The target is a YlxR domain-containing protein from the Terrabacteria group.

Target sequence: MQTKKKISLRKCVVSNQMYPKKELIRVVKTTNDEVLIDSTGKLNGRGAYLRPTLAIWEQAKKNRALERALHMKLSDEFYEELKKEIVEGWD

Starting minibinder sequence: NILRRRKEKVEKLYKTMAQPSPAKQIKIVINILKLIGSKKAIKSADYLTKKLKSMPKDPIERAVLLNEAMEIADKLYDEFEKLVNQ

The two are predicted to dock like this:
């Protein structure tokens, strides 16, 4: 017998597949309608999770999956900020 | 003793969460909350049941709701696990 812990799973809004929460980036629309990359997982608001890969980023930008998930338009500057986080967020 | 049986059932339901259907996954989370059984868990299960009935057909909306449900369940499971381990 093992005291196995549950694995915190979330669904990537782009791929529609479940992954461990630790493997996903959370983007949140706060109650003040600000859009932030939420590294803590604790910010209040409407959240969307996505796999941090360039392929997913490209697909999300093309089909507007994040904008649809958050119910708001996202600036080109935010998409570049997200891309930077993906590239620099480390393997 | 009864808490450990409920914990085992909850963990089994978490393992089935790999299925791809968002509607089924949200129902699994509702069942997890009912097994946890605290006042907060039952209230959350009722809330999610109502949201599921009115759930948009859009897969992205379903994924957002599922992720909200998982956040609720993770927090309440952590509280429940502490109670079991006392």
């Amino acid at each position: 017998m093992q005291t196995k812990k549950k694995i915190s799973l979330r669904k990537c809004v782009v791929s529609n597949q479940m992954y461990p929460k630790k493997e996903l980036i959370r983007v949140v629309k706060t109650t003040n309608d600000e859009v932030l990359i939420d590294s803590t997982g604790k910010l209040n608001g409407r959240g969307a999770y996505l796999r941090p890969t360039l392929a997913i980023w490209e697909q999300a930008k093309k089909n507007r999956a994040l904008e649809r998930a958050l119910h708001m338009k996202l600036s080109d500057e935010f998409y570049e900020e997200l891309k930077k986080e993906i590239v620099e967020g480390w393997d | 003793n009864i808490l450990r049986r409920r914990k085992e059932k909850v963990e089994k339901l978490y393992k089935t969460m790999a299925q791809p259907s968002p509607a089924k996954q949200i129902k699994i989370v509702i069942n997890i909350l009912k097994l946890i059984g605290s006042k907060k868990a039952i209230k959350s299960a009722d809330y999610l049941t109502k949201k599921l009935k009115s759930m948009p057909k859009d897969p992205i909306e379903r994924a957002v709701l599922l992720n909200e449900a998982m956040e609720i369940a993770d927090k309440l499971y952590d509280e429940f696990e502490k109670l079991v381990n006392q």

Every structure and binding outcome described here is a computational prediction, and none has been measured.

The first design changes the binder by Y14F and D78A, and greatly underperforms the starting sequence in silico. Originally, Y14 in helix 1 rests against target K6, while D78 in helix 4 forms a salt bridge with the same lysine. Neither replacement keeps a lasting contact, the binder shifts, and its Q25 leaves target M18. Losing hold of K6 is a plausible cause, though the two changes cannot be judged separately. The starting sequence remains the incumbent, the best design so far.

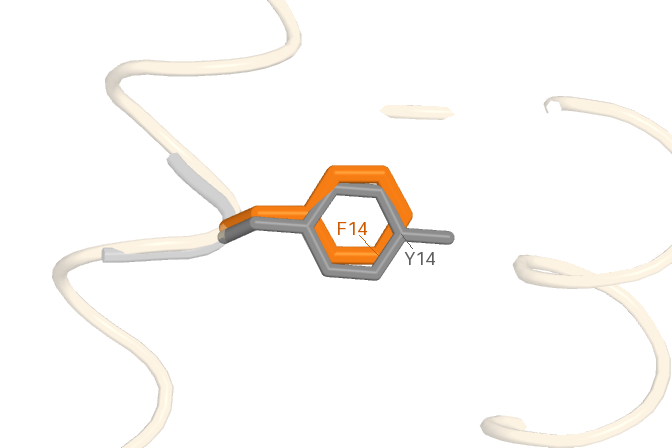
Y14F, with the old binder laid onto the new pose, shows the old side chain in gray and the new in orange, while target residues, blue in other close-ups, are too distant to be drawn. These views use one predicted model apiece and draw its polar contacts as dashes; only those that persist from model to model count as bonds in the text.

A63K with V64M, both in binder helix 4, is computed to be strongly unfavorable. In the incumbent, A63 sits against target K11, and V64 against target R46 and A69. The variant has no reliable placement on the target. Both side chains grow, and one brings positive charge toward a target lysine, so crowding or repulsion may be responsible.

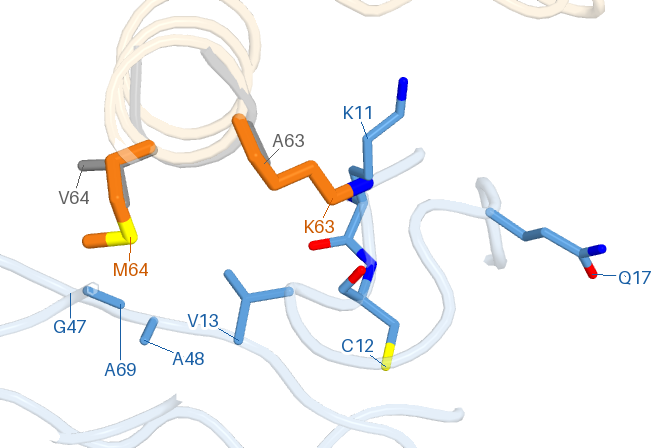
A63K and V64M are laid onto the incumbent's pose, near target residues including K11, V13 and A69.

Combining A63G and N67I in the same helix is predicted to be very harmful. Binder N67 normally lies against target R10, K11 and Y49 and hydrogen-bonds to the K11 backbone. An isoleucine side chain cannot make that bond, while glycine at 63 removes the methyl group touching K11 and tends to loosen a helix. Either loss could explain why no convincing complex emerges.

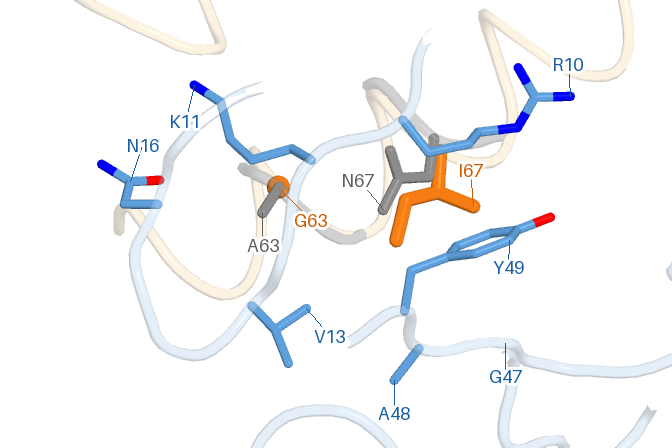
N67I and A63G appear on the incumbent's pose with target R10, K11, V13 and Y49.

The design carrying V64L and N67S also underperforms by a wide margin in silico, and its binding geometry is uncertain. Leucine adds bulk where binder V64 meets target R46 and A69. Serine remains polar, but may be too short to reach the target K11 backbone as asparagine does.

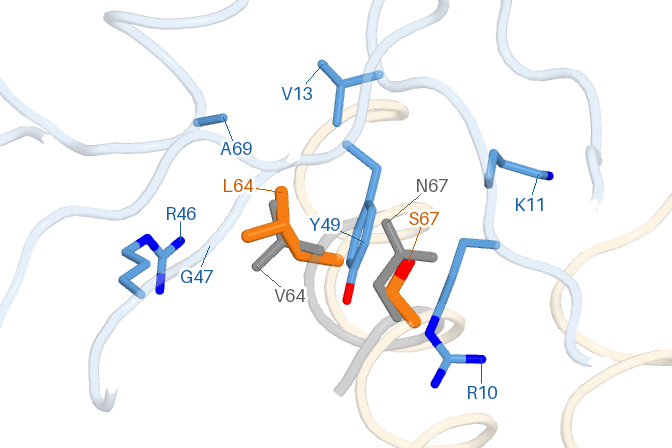
V64L and N67S are shown among target R10, K11, R46, Y49 and A69.

Together, E61K, L66I and E71K in helix 4 are computed to be highly unfavorable. Binder E61 had formed a salt bridge with target R46 and a hydrogen bond with target H71. Binder L66 had touched target K11 and M18, and binder E71 had grazed target R10, G41 and Y49. No dependable bound arrangement remains. Turning acids into lysines opposite a basic surface probably introduces repulsion, although the altered branching at 66 may contribute.

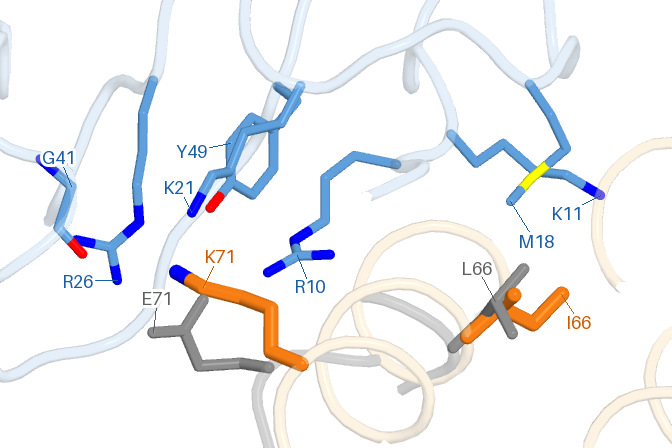
L66I and E71K are superimposed on the incumbent's pose beside target R10, K11, M18, R26 and Y49.

I60D paired with M70Q is predicted to do substantial harm. Both positions lie in binder helix 4, where I60 nestles against target A65, R68 and A69, and M70 against target L9 and R10. The variant cannot be placed with confidence. Aspartate seems poorly suited to a patch offering alanine methyl groups, even with an arginine nearby, but its effect is not isolated.

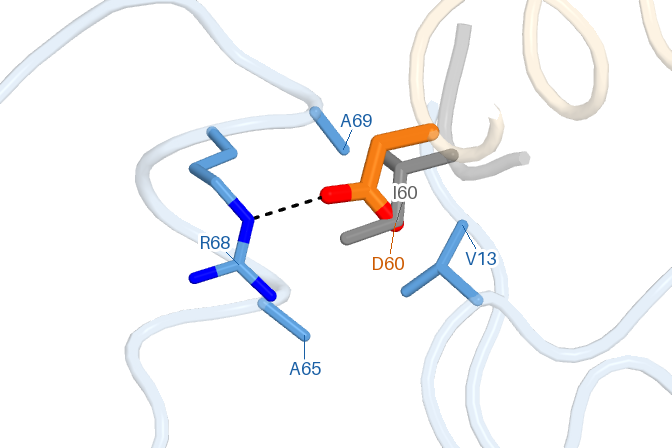
I60D is shown with target V13, A65, R68 and A69.

With I60M, M70R and Y77N, the binder markedly underperforms in silico and has no well-defined position. Methionine is nonpolar like the isoleucine facing target A65, R68 and A69, but longer and more flexible. Arginine brings a like charge toward target R10, and asparagine removes the helix 4 ring that lay against target K6. Any of these might account for the result.

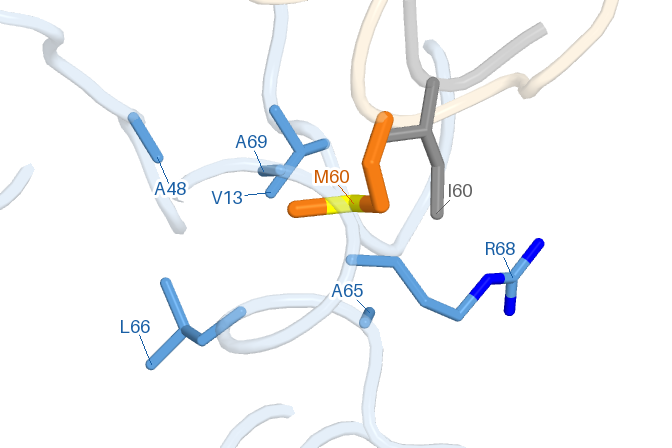
I60M is laid onto the incumbent's pose near target V13, A65, R68 and A69.

The combination of Q25R, in binder helix 2, and Y77Q is computed to be very unfavorable. Q25 had hydrogen-bonded to target K11 and touched target M18, while Y77 had leaned on target K6. No trustworthy complex is obtained, possibly because the new arginine repels K11 or because glutamine cannot replace the broad aromatic face of tyrosine.

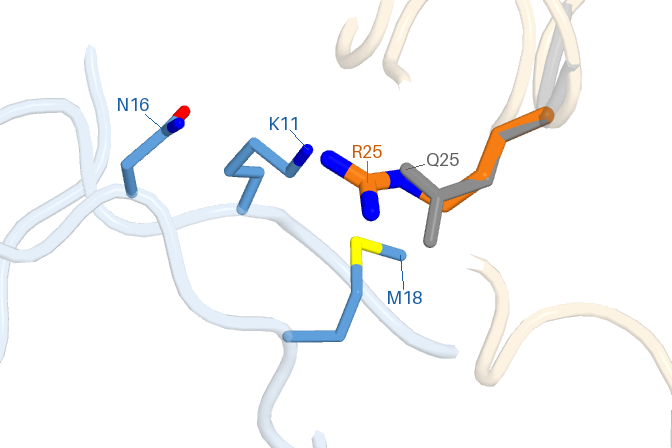
Q25R appears on the incumbent's pose with target K11, N16 and M18.

A design with Y14F and Q25A outperforms the incumbent in silico, and both changes are carried forward. F14 keeps its contact with target K6, whereas A25 gives up the contacts with target K11 and M18. Elsewhere, binder E61 gains packing against target H71, and binder E71 against target Y49. Helix 4 may therefore sit more snugly, though neither change can take sole credit. Since Y14F is tolerated here, D78A becomes the likelier source of harm in the first design.

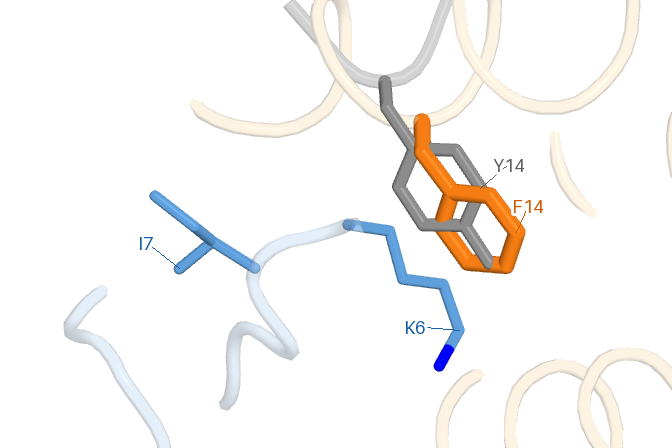
Y14F is shown beside target K6 and I7.

Introducing A63L, M70V and E71N is predicted to be severely harmful. In the new incumbent, binder E71 forms a salt bridge with target R26 and both touches and hydrogen-bonds to target Y49. Asparagine is shorter and lacks the charge. Leucine at 63 may also crowd target K11, and valine at 70 has less reach toward target L9 and R10. The variant finds no reliable orientation, so these explanations remain inferences.

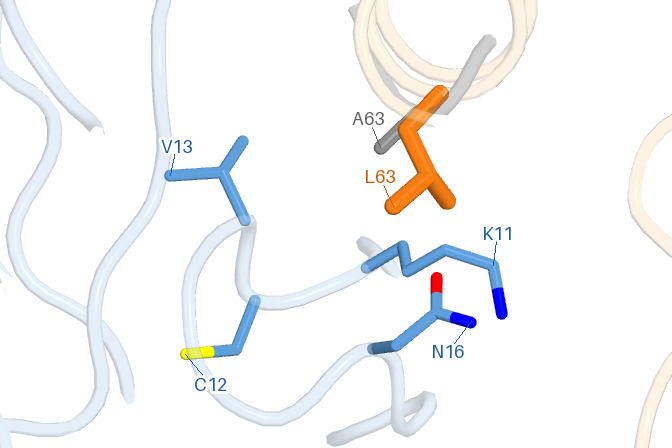
A63L is superimposed on the incumbent's pose among target K11, C12, V13 and N16.

F14K, S54E and M70G are together computed to be unfavorable. Binder K14 loses the ring's contact with target K6 and may repel that lysine, while loop position 54 makes no lasting contact before or after. G70 trades packing against target L9 and R10 for a backbone hydrogen bond to R10. Binder D74 gains a salt bridge with target K21 but loses one with K6, again suggesting a cost to loosening the hold on K6.

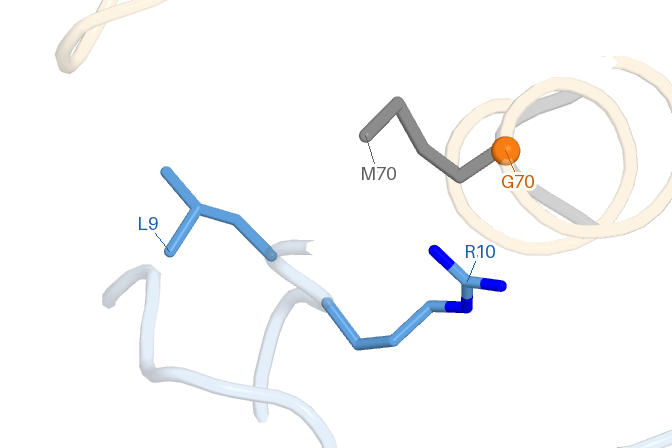
M70G is shown next to target L9 and R10.

The design bearing P22W and I60W greatly underperforms in silico. In binder helix 2, P22 only brushed target K11, and W22 makes no persistent contact. W60 still meets target A65, R68 and A69, but binder D58 loses its salt bridge with R68, and binder E61 its packing against target H71. The large indole may disturb these neighbors, although an effect of replacing the proline cannot be excluded.

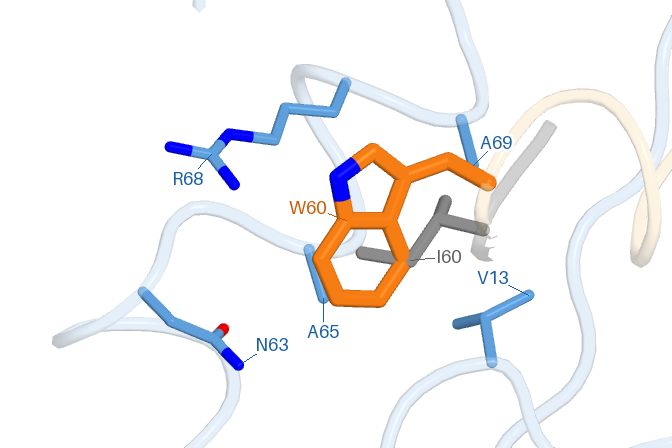
I60W is shown with target V13, N63, A65, R68 and A69.

A18F, in a binder loop, and D74W, in helix 4, are predicted to be very harmful as a pair. F18 rests on target L9, which alanine only grazed. W74 lies against target K6 and S8 and keeps a hydrogen bond to S8, but forfeits aspartate's salt bridges with target K6 and R10. Binder A63 gains contact with target V13, and binder E81 pairs with K6, while binder F14 and E71 lose their packing on target K6 and Y49, respectively. The new contacts apparently cannot compensate for the lost charge pairing and packing.

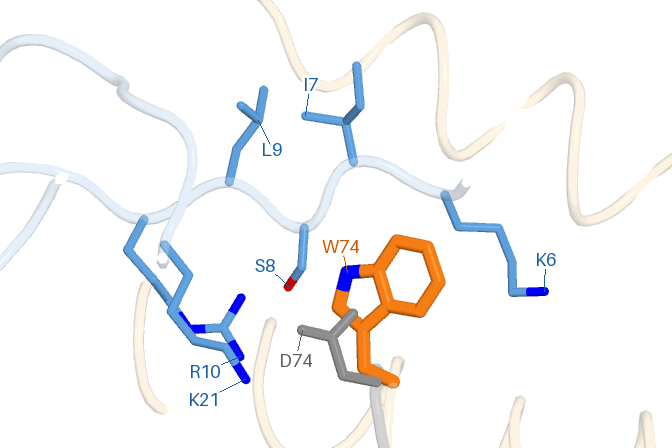
D74W is shown among target K6, S8, R10 and K21.

The set F14Y, M70L and L83E is computed to be favorable and yields the new incumbent. The restored tyrosine contacts target K6, as phenylalanine did. L70 retains target R10 but no longer packs against target L9, and position 83 in helix 4 has no stable target contact in either form. These contacts do not explain the gain, although added negative charge might suit the basic target at a distance.

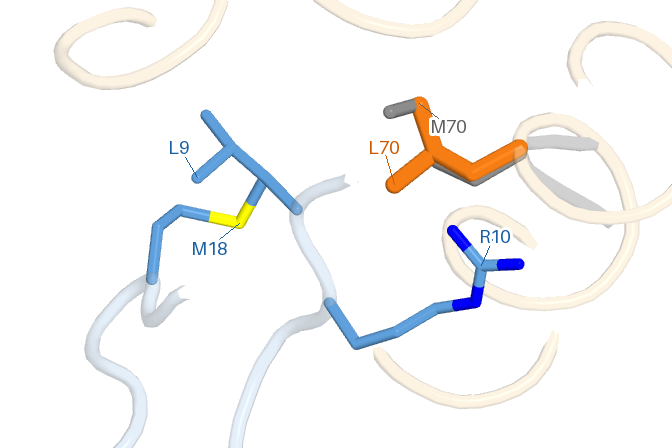
M70L is shown near target L9, R10 and M18.

With L70V, Y77L and D78S, the design underperforms heavily in silico and lacks a credible bound position. In the incumbent, L70 touches target R10, while Y77 and D78 engage target K6 through packing and a salt bridge. Removing both ring and charge probably weakens this end of the interface, and valine's lower helix propensity may add to the cost.

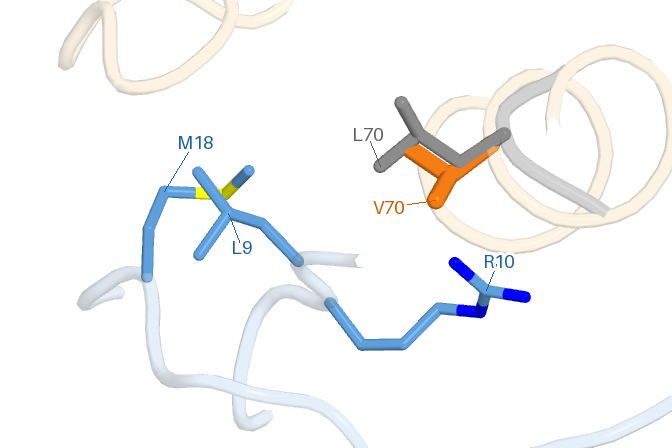
L70V is laid onto the incumbent's pose beside target L9, R10 and M18.

The design combining K7L, I60V and L70G outperforms the incumbent in silico and replaces it. Binder position 7, in helix 1, has no sustained target contact as either residue. V60 preserves the contacts with target A65, R68 and A69 and adds target V13, suggesting a good fit for a compact branched side chain. G70 only skims target R10, and binder D74 gains a salt bridge with target K21. That bridge also accompanied glycine in the unfavorable design containing F14K, so it does not guarantee improvement, and the individual contributions remain unresolved.

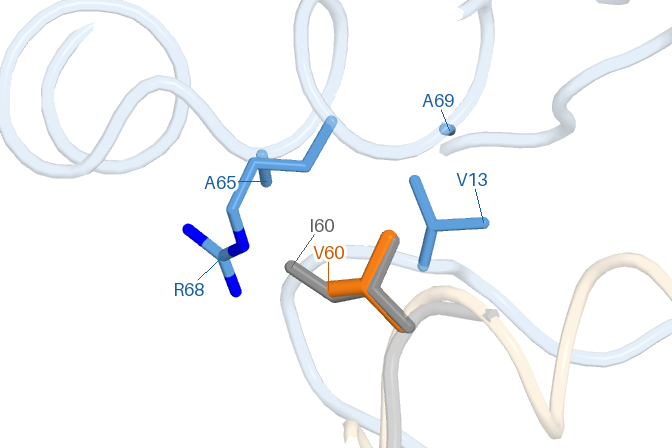
I60V is shown with target V13, A65, R68 and A69.

This last design is the best overall and far outperforms the starting sequence in silico, with a confidently predicted interface. Its net changes are K7L, Q25A, I60V, M70G and L83E.

Final sequence: NILRRRLEKVEKLYKTMAQPSPAKAIKIVINILKLIGSKKAIKSADYLTKKLKSMPKDPVERAVLLNEAGEIADKLYDEFEKEVNQ

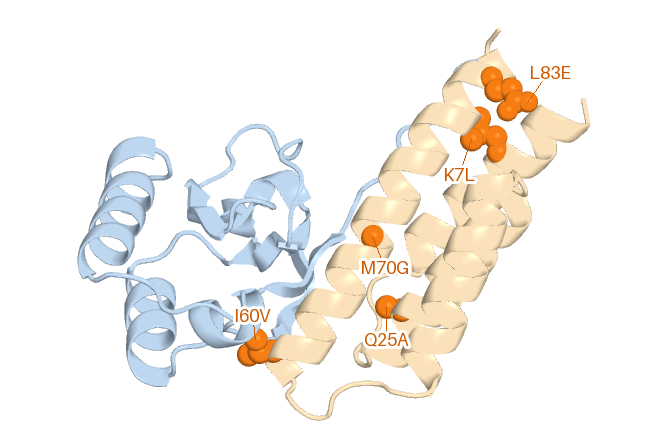
The whole final complex shows the target in pale blue and the binder in pale orange, with side chains that differ from the start as orange spheres.

Against this target, the predictions favor a binder whose helix 4 combines acidic residues with compact nonpolar ones. Among the acids, binder D58 in the preceding loop pairs with target R68, E61 with target R46 and H71, E71 with target R26 and Y49, and D74 with target S8, R10 and K21. Binder V60, A63, V64 and L66 cover the surface formed by target K11, V13, M18, R46, A65, R68 and A69, while binder N67 supplies an amide that bonds to the K11 backbone. Near target K6, the favored designs keep aromatic rings at binder positions 14 and 77 and retain D78. Binder position 25 needs no target contact, and position 70 can accommodate methionine, leucine or glycine in a suitable background.

The predictions disfavor new positive charges facing the target, removal of the interface acids or rings, replacement of N67, larger side chains at binder positions 63 and 64, and a charged or bulky residue at 60. Because every design combines several changes, these preferences are better supported as an overall pattern than as rules for single positions.